# Minibinder variants against Drosophila willistoni NFU1

The target is the mitochondrial NFU1 iron-sulfur cluster scaffold homolog from Drosophila willistoni.

Target sequence: PSLMLIMGKRTMFIQTQDTPNPESLKFLPGVEVLGKGNTYDFPSVAAAHCSPLAKLLFRVEGVRSVFFGSDFITISKEEAAEWGLIKPEVFAVIMDFFASGLPILHEARNNADTEILEDDDETVMMIKELLDTRIRPTVQEDGGDIVFMSYDNGVVKLKMQGSCSSCPSSIVTLKNGVQNMLQFYIPEVESVEQVFDEADKMADKEFERFERNLKQKDTSSTAPVGIGGGPAN

Starting binder: NHLTVKEKGERFFNMHMRIKREFRKDRGFVRKADNIMRRVRALIARGEEGEAAKRELKRIMDEFFRVYWRFLLAKMRQ

This is the structural model for those sequences.
């Protein structure tokens, strides 16, 4: 008779674990979430359309963002919100959801940012390998992830997710640590810069659309739709 | 990619000193870092450049990264 047999009839025991960001907390339900090496980020409720679990978690008052890892869920709270009020509701959502048997994601989504591509040069291949093998596992232990965005002229651009994405001082410290490692193993790397997901952070489709239209020449053709003045304003 | 074990070891030592200065008040980190650097210096002193020496340096560097990362994350929780 194991402890699991005694406890596990109808009750999921969810442990919590602190992250480097006090506004983020890892929830460990004791079962797989996305499975080994897989993560998915929900920086706002707008991103949650593909996940019944994420939608339910965003209904908890005070939840700012949701992140799924292999066997954990990281919740980031609004600054003014209290963990004491959020935790019991998150526990209930997670327990009810896993009891329901519904899929965590409605459709498969591939975030293969470090998949080696045919046109990747040697430096990009080395960056992707280091991220996958040395950096991401330890970041994922802390409830977050790092996504490779681009490499150009010695500059590596990364996006921080989960516990890594909402504390400016922690982000700077993490960026510098990643930079030290990349520069040491790959001397061509001159710096690492953080990229923000402007669409999700702003949660404003109109603003994003307007910014693109103003920025790019071929999108300026939206003038007939725009401010009644057209492109010749 | 063309660096010798000695050259890589020297670059590692320089980066290590920069990082150690950042954590100079954390005696646990400094002690662990000093122990690792003793092994780097011993490796360089042997003058070996074969695959075994390359693997040994990589192993030492990986250990330093794990130590550094743990202390970095702990510092962020403060």
């Amino acid at each position: 008779p194991s402890l699991m047999l005694i406890m596990g009839k109808r009750t999921m025991f969810i442990q919590t674990q602190d992250t480097p960001n006090p506004e983020s907390l890892k929830f460990l339900p004791g079962v797989e979430v996305l499975g080994k090496g897989n993560t998915y980020d929900f920086p706002s409720v707008a991103a949650a359309h593909c996940s019944p679990l994420a939608k339910l978690l965003f209904r908890v008052e005070g939840v700012r963002s949701v992140f799924f890892g292999s066997d954990f869920i990281t919740i980031s709270k609004e600054e003014a919100a209290e963990w004491g009020l959020i935790k019991p509701e998150v526990f209930a959502v997670i327990m009810d959801f896993f009891a329901s048997g519904l899929p965590i994601l409605h459709e498969a989504r591939n975030n293969a940012d470090t998949e080696i591509l045919e046109d990747d040069d040697e430096t990009v291949m080395m960056i992707k390998e280091l991220l996958d093998t040395r950096i991401r596992p330890t970041v994922q232990e802390d409830g977050g992830d790092i996504v490779f965005m681009s490499y150009d002229n010695g500059v590596v651009k990364l996006k921080m997710q989960g516990s890594c994405s909402s504390c400016p001082s922690s982000i700077v410290t993490l960026k510098n640590g990643v930079q030290n490692m990349l520069q040491f193993y790959i001397p061509e790397v001159e710096s690492v810069e953080q990229v923000f997901d402007e669409a999700d952070k702003m949660a404003d489709k109109e603003f994003e659309r307007f910014e693109r239209n103003l920025k790019q020449k071929d999108t300026s053709s939206t003038a007939p739709v725009g401010i009644g003045g057209g492109p010749a304003n | 990619n063309h660096l010798t074990v000695k050259e890589k070891g020297e670059r590692f030592f320089n980066m290590h000193m920069r990082i150690k200065r950042e954590f100079r008040k954390d005696r646990g980190f400094v002690r662990k870092a000093d122990n690792i650097m003793r092994r780097v210096r011993a490796l360089i002193a042997r003058g070996e450049e074969g695959e075994a020496a390359k693997r040994e340096l990589k192993r030492i560097m990986d250990e330093f990264f794990r130590v550094y990362w743990r202390f970095l994350l702990a510092k962020m929780r403060q």

All structures and effects on binding described here are computed, not measured.

Variant 1. F12L+M61I sends computed binding far above that of the starting design. Binder positions 12 (helix 1) and 61 (helix 3) keep their partners: both meet the target's Phe184, and 61 also meets Tyr185. The binder's Arg11 shifts from target Pro187 to Phe184, hydrogen bonding to its backbone. The branched side chains may fit better around this ring, though neither swap can be credited alone. This variant becomes the parent.

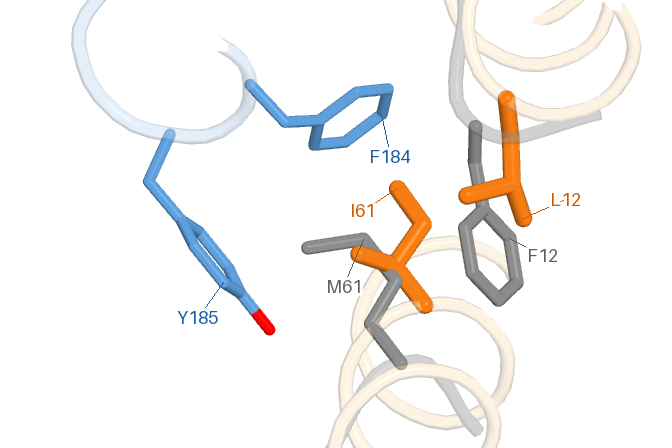
F12L and M61I beside target Phe184 and Tyr185, with old side chains in gray, new ones in orange and target residues in blue. Each close-up shows one of several predicted models, with close polar atoms joined by dashes; the text counts only contacts that most of the models share.

Variant 2. R77F comes out slightly ahead of the parent in the prediction. On helix 3, Arg77 lies against the target's Pro20 and forms a salt bridge with its Asp142. Phenylalanine gives up the bridge but adds target Asn21, Cys164 and Cys167, so broader packing may just outweigh the lost charge pair. The swap is carried forward.

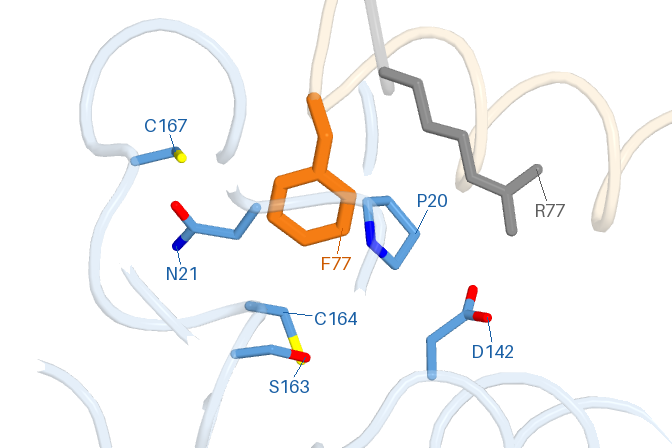
R77F among target Pro20, Asn21, Asp142, Cys164 and Cys167.

Variant 3. M15L+F77R is predicted to be neutral. On helix 1, Leu15 keeps methionine's contact with target Asn180 but loses Phe184, while the restored Arg77 trades the ring's packing for the salt bridge to target Asp142. Since reversing R77F should cost a little, Leu15 may be making up the difference. The parent stays.

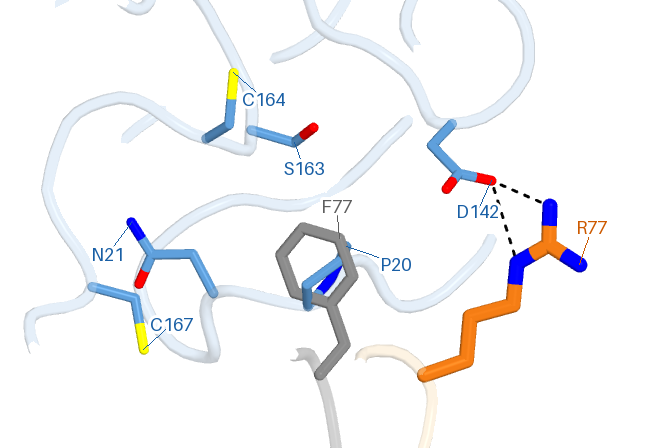
F77R with target Pro20, Asn21, Asp142, Cys164 and Cys167.

Variant 4. M15L+W69L+F77R has a slightly positive predicted effect. On helix 3, Trp69 spans the target's Ile135, Val139, Ile146, Leu174, Val178 and Met181, hydrogen bonding to Thr138 and the Ile135 backbone. Leu69 meets only Ile135, Thr138 and Val139. Leu15 touches target Asn180 and Phe184, and Arg77 lies along the target's Pro20 loop. Only W69L separates this design from variant 3, so leucine seems to be responsible, although its reduced contacts do not explain why. All three swaps enter the parent.

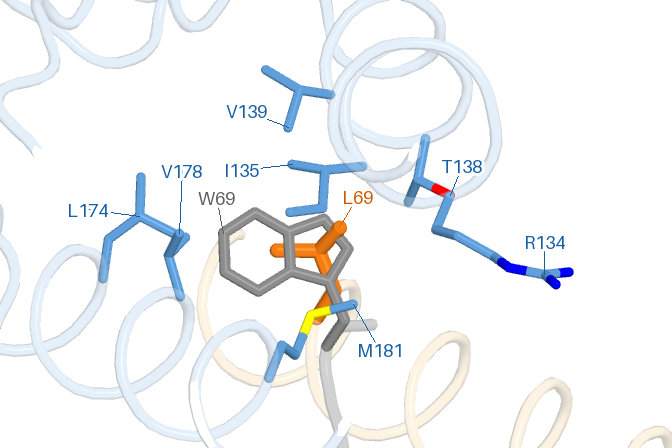
W69L facing target Ile135, Thr138, Val139, Leu174, Val178 and Met181.

Variant 5. R11K leaves computed binding about level. At this helix 1 position, lysine rests on the target's Phe184 and hydrogen bonds to its backbone just as arginine does. Either long, positively charged side chain appears able to do the job. The swap is not kept.

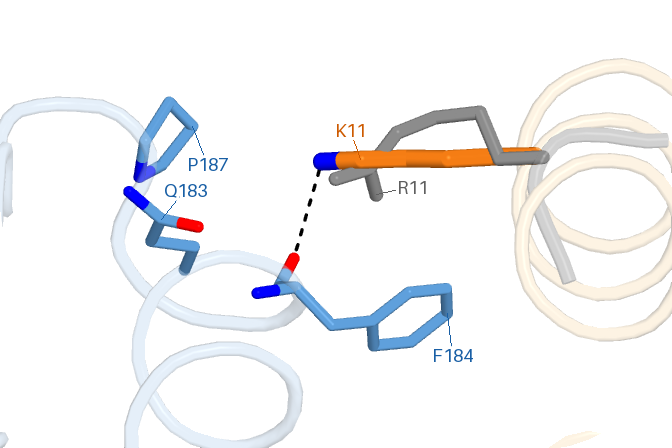
R11K near target Gln183, Phe184 and Pro187.

Variant 6. K58E+R66H+R77H scores about even with the parent in the prediction. Along helix 3, Glu58 removes a positive charge near the target's Arg134. His66 turns a marginal contact with target Thr138 into a hydrogen bond, and His77 stays on the target's Pro20 loop and bonds to its backbone. However, the binder's Ile61 and Asp62 both lose target Tyr185. Gains and losses may cancel, and the parent is unchanged.

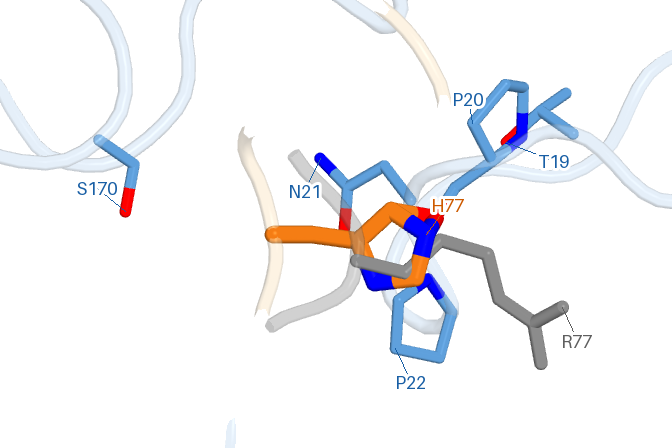
R77H alongside target Thr19, Pro20, Asn21 and Pro22.

Variant 7. I61L makes no appreciable difference to predicted binding. Ile61 touches both Phe184 and Tyr185 of the target, whereas leucine reaches only Phe184. The binder's Asp62 also loses its hydrogen bond to Tyr185, which suggests that these two tyrosine contacts are dispensable. The parent retains isoleucine.

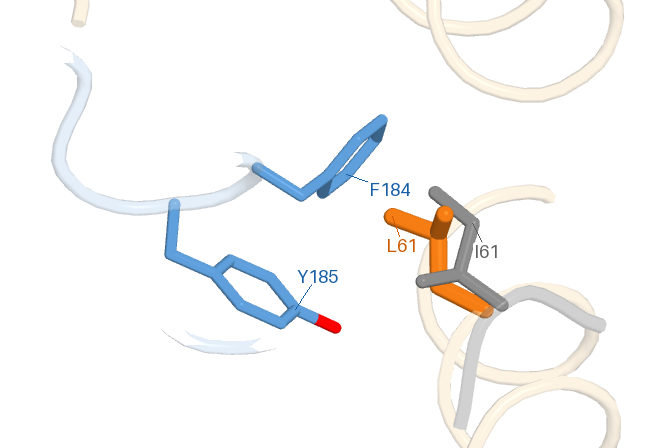
I61L next to target Phe184 and Tyr185.

Variant 8. With K58W+R70H+Q78Y, computed binding goes down. Trp58 gains contact with target Tyr185, and the terminal Tyr78 with target Pro22. On helix 3, His70 loses arginine's salt bridge to target Glu141 and most of its contact with Thr138. The shorter, largely uncharged histidine could be the cause, but so could either new bulky ring. None of the swaps is kept.

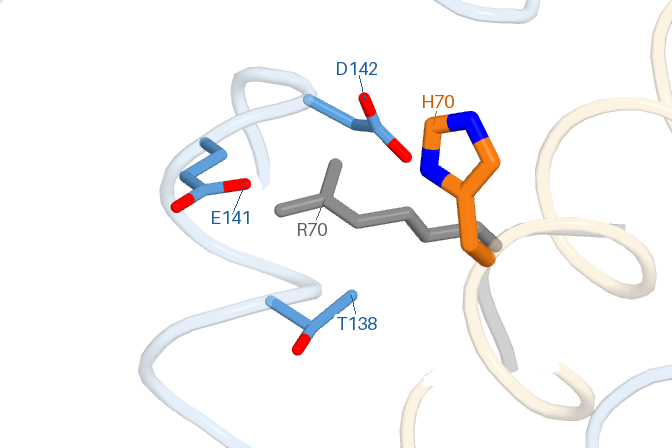
R70H opposite target Thr138, Glu141 and Asp142.

Variant 9. D62E+L69D+R77V falls far behind the parent in the prediction. The binder cannot be placed reliably, so there are no new contacts to read. In the parent, Asp62 pairs with target Arg134, Arg77 lies on the target's Pro20 loop, and Leu69 sits against target Ile135, Thr138 and Val139. Burying a carboxylate in that mostly nonpolar patch is a likely cause, though L69D is not tested alone. The variant is dropped.

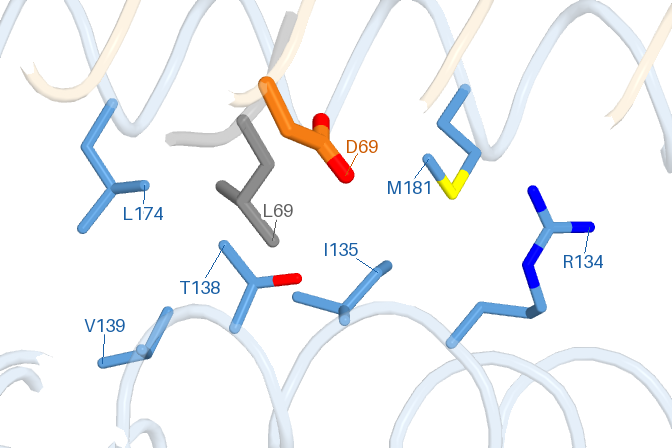
L69D with target Ile135, Thr138, Val139, Leu174 and Met181.

Variant 10. The predicted effect of M76F is neutral. Near the end of helix 3, Met76 contacts the target's Cys164, Ser170 and Leu174. Phenylalanine keeps the first two and exchanges Leu174 for Cys167 and Ile171. The site seems to accept either large hydrophobic side chain, and methionine stays.

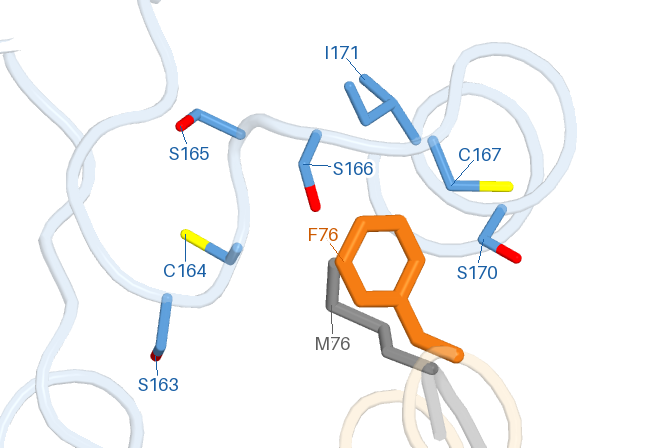
M76F among target Cys164, Cys167, Ser170 and Ile171.

Variant 11. Computed binding holds steady with L15S. The small, polar serine gives up leucine's packing against target Asn180 and only grazes Phe184, so that packing appears to matter little here. The binder's Arg70 also loses its bridge to target Glu141, which cautions against blaming variant 8 on that bridge alone. The parent keeps Leu15.

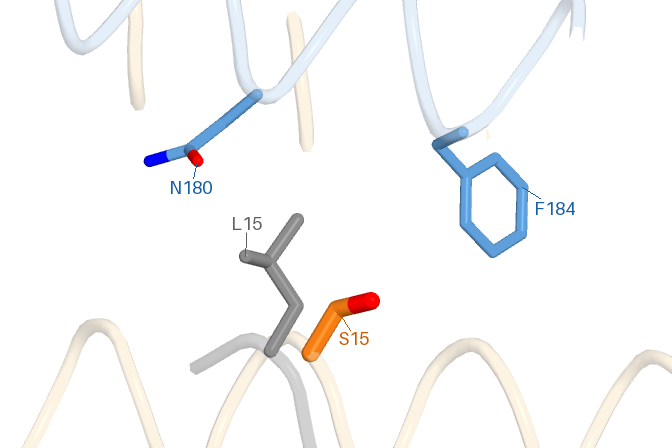
L15S beside target Asn180 and Phe184.

Variant 12. K8I+F23Y comes out level with the parent in the prediction. Lys8 on helix 1 leans on target Phe184, and Phe23 in a binder loop leans on target Thr173. Both replacements only skim those partners. The contacts may be minor, or a new hydrogen bond from binder Arg18 to target Asn180 may compensate. Neither swap is adopted.

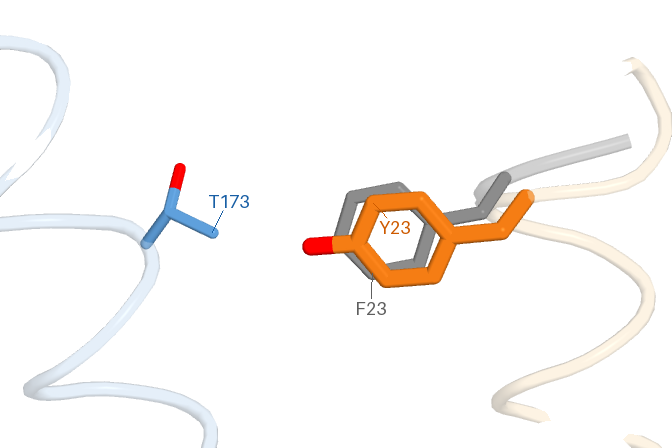
F23Y near target Thr173.

Variant 13. K8L+R11K is predicted to be slightly beneficial. Both helix 1 positions still touch target Phe184, and Lys11 preserves the hydrogen bond to its backbone. Because R11K alone is neutral on the same parent, the gain probably comes from Leu8 or from the pairing. Leucine may offer the ring a better nonpolar surface than lysine does. Both swaps are carried forward.

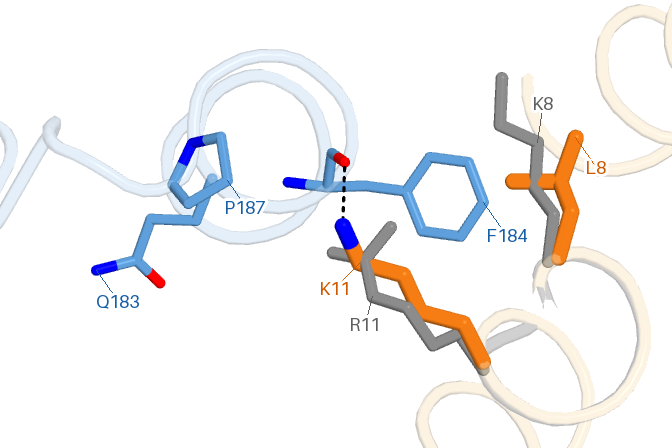
K8L and R11K with target Gln183, Phe184 and Pro187.

Variant 14. L15Y+D62W scores slightly below the parent in predicted binding. Tyr15 keeps leucine's partners and adds target Gln183. Trp62 still lies against target Arg134 but loses aspartate's salt bridge to it, along with the hydrogen bond to target Tyr185. The missing charge pair is a plausible cost, although the larger residue at 15 may contribute. The parent stands.

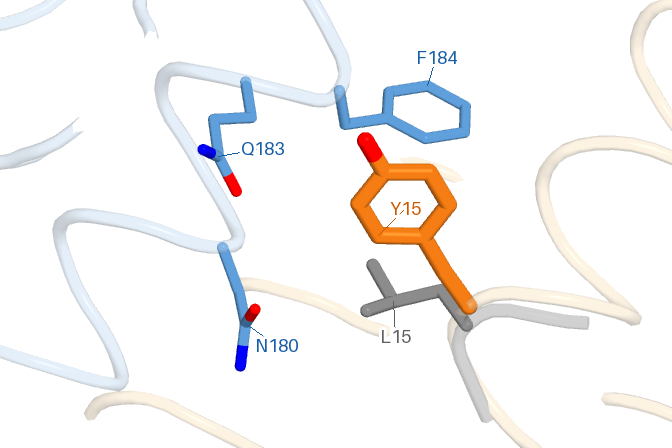
L15Y against target Asn180, Gln183 and Phe184.

Variant 15. K25E+D62E+L72A is predicted to be deleterious. Binder loop position 25 has no stable target contact before or after. Glu62 keeps the salt bridge to target Arg134 but not the bond to Tyr185, a loss tolerated in variants 6 and 7. On helix 3, Ala72 touches target Thr173 in place of Leu174 and Gly177, and the binder's Leu69 slips off target Thr138 and Val139. Poorer hydrophobic packing is a likely explanation, though no swap is isolated. The variant is set aside.

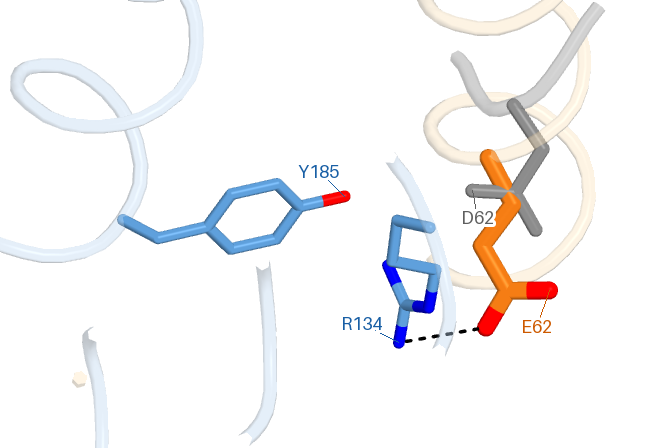
D62E beside target Arg134 and Tyr185.

The best design overall is variant 13, which differs from the start by K8L+R11K+F12L+M15L+M61I+W69L. Its computed binding is far above the starting design's, and its interface is modelled with confidence.

Final binder: NHLTVKELGEKLFNLHMRIKREFRKDRGFVRKADNIMRRVRALIARGEEGEAAKRELKRIIDEFFRVYLRFLLAKMRQ

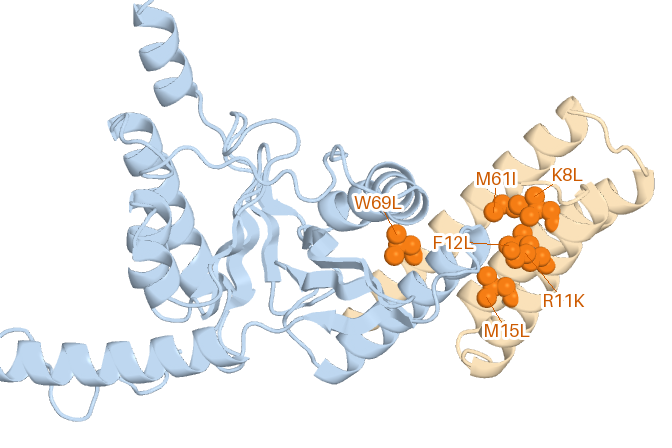
The final complex, with the target in pale blue, the binder in pale orange and side chains that differ from the start as orange spheres.

The predictions favor a binder that surrounds the target's Phe184 with aliphatic side chains. Leu12 and Ile61 together give the largest gain, leucine also serves at 61, and Leu8 may add a little. Lysine or arginine at 11 supplies the hydrogen bond to the target backbone, while position 15 is tolerant.

Along helix 3, the favored face is mostly hydrophobic. Leucine at 69 is slightly preferred to tryptophan against target Ile135 and Val139, Leu72 covers target Leu174, and either methionine or phenylalanine suits 76. The binder's Phe65, Tyr68 and Leu73 also line the interface but are never varied. Asp62 and Arg70 complement the target's Arg134 and Glu141. The predictions argue against a charge at 69, a very small residue at 72 and removal of the charges at 62 or 70, although each warning rests on swaps made in combination.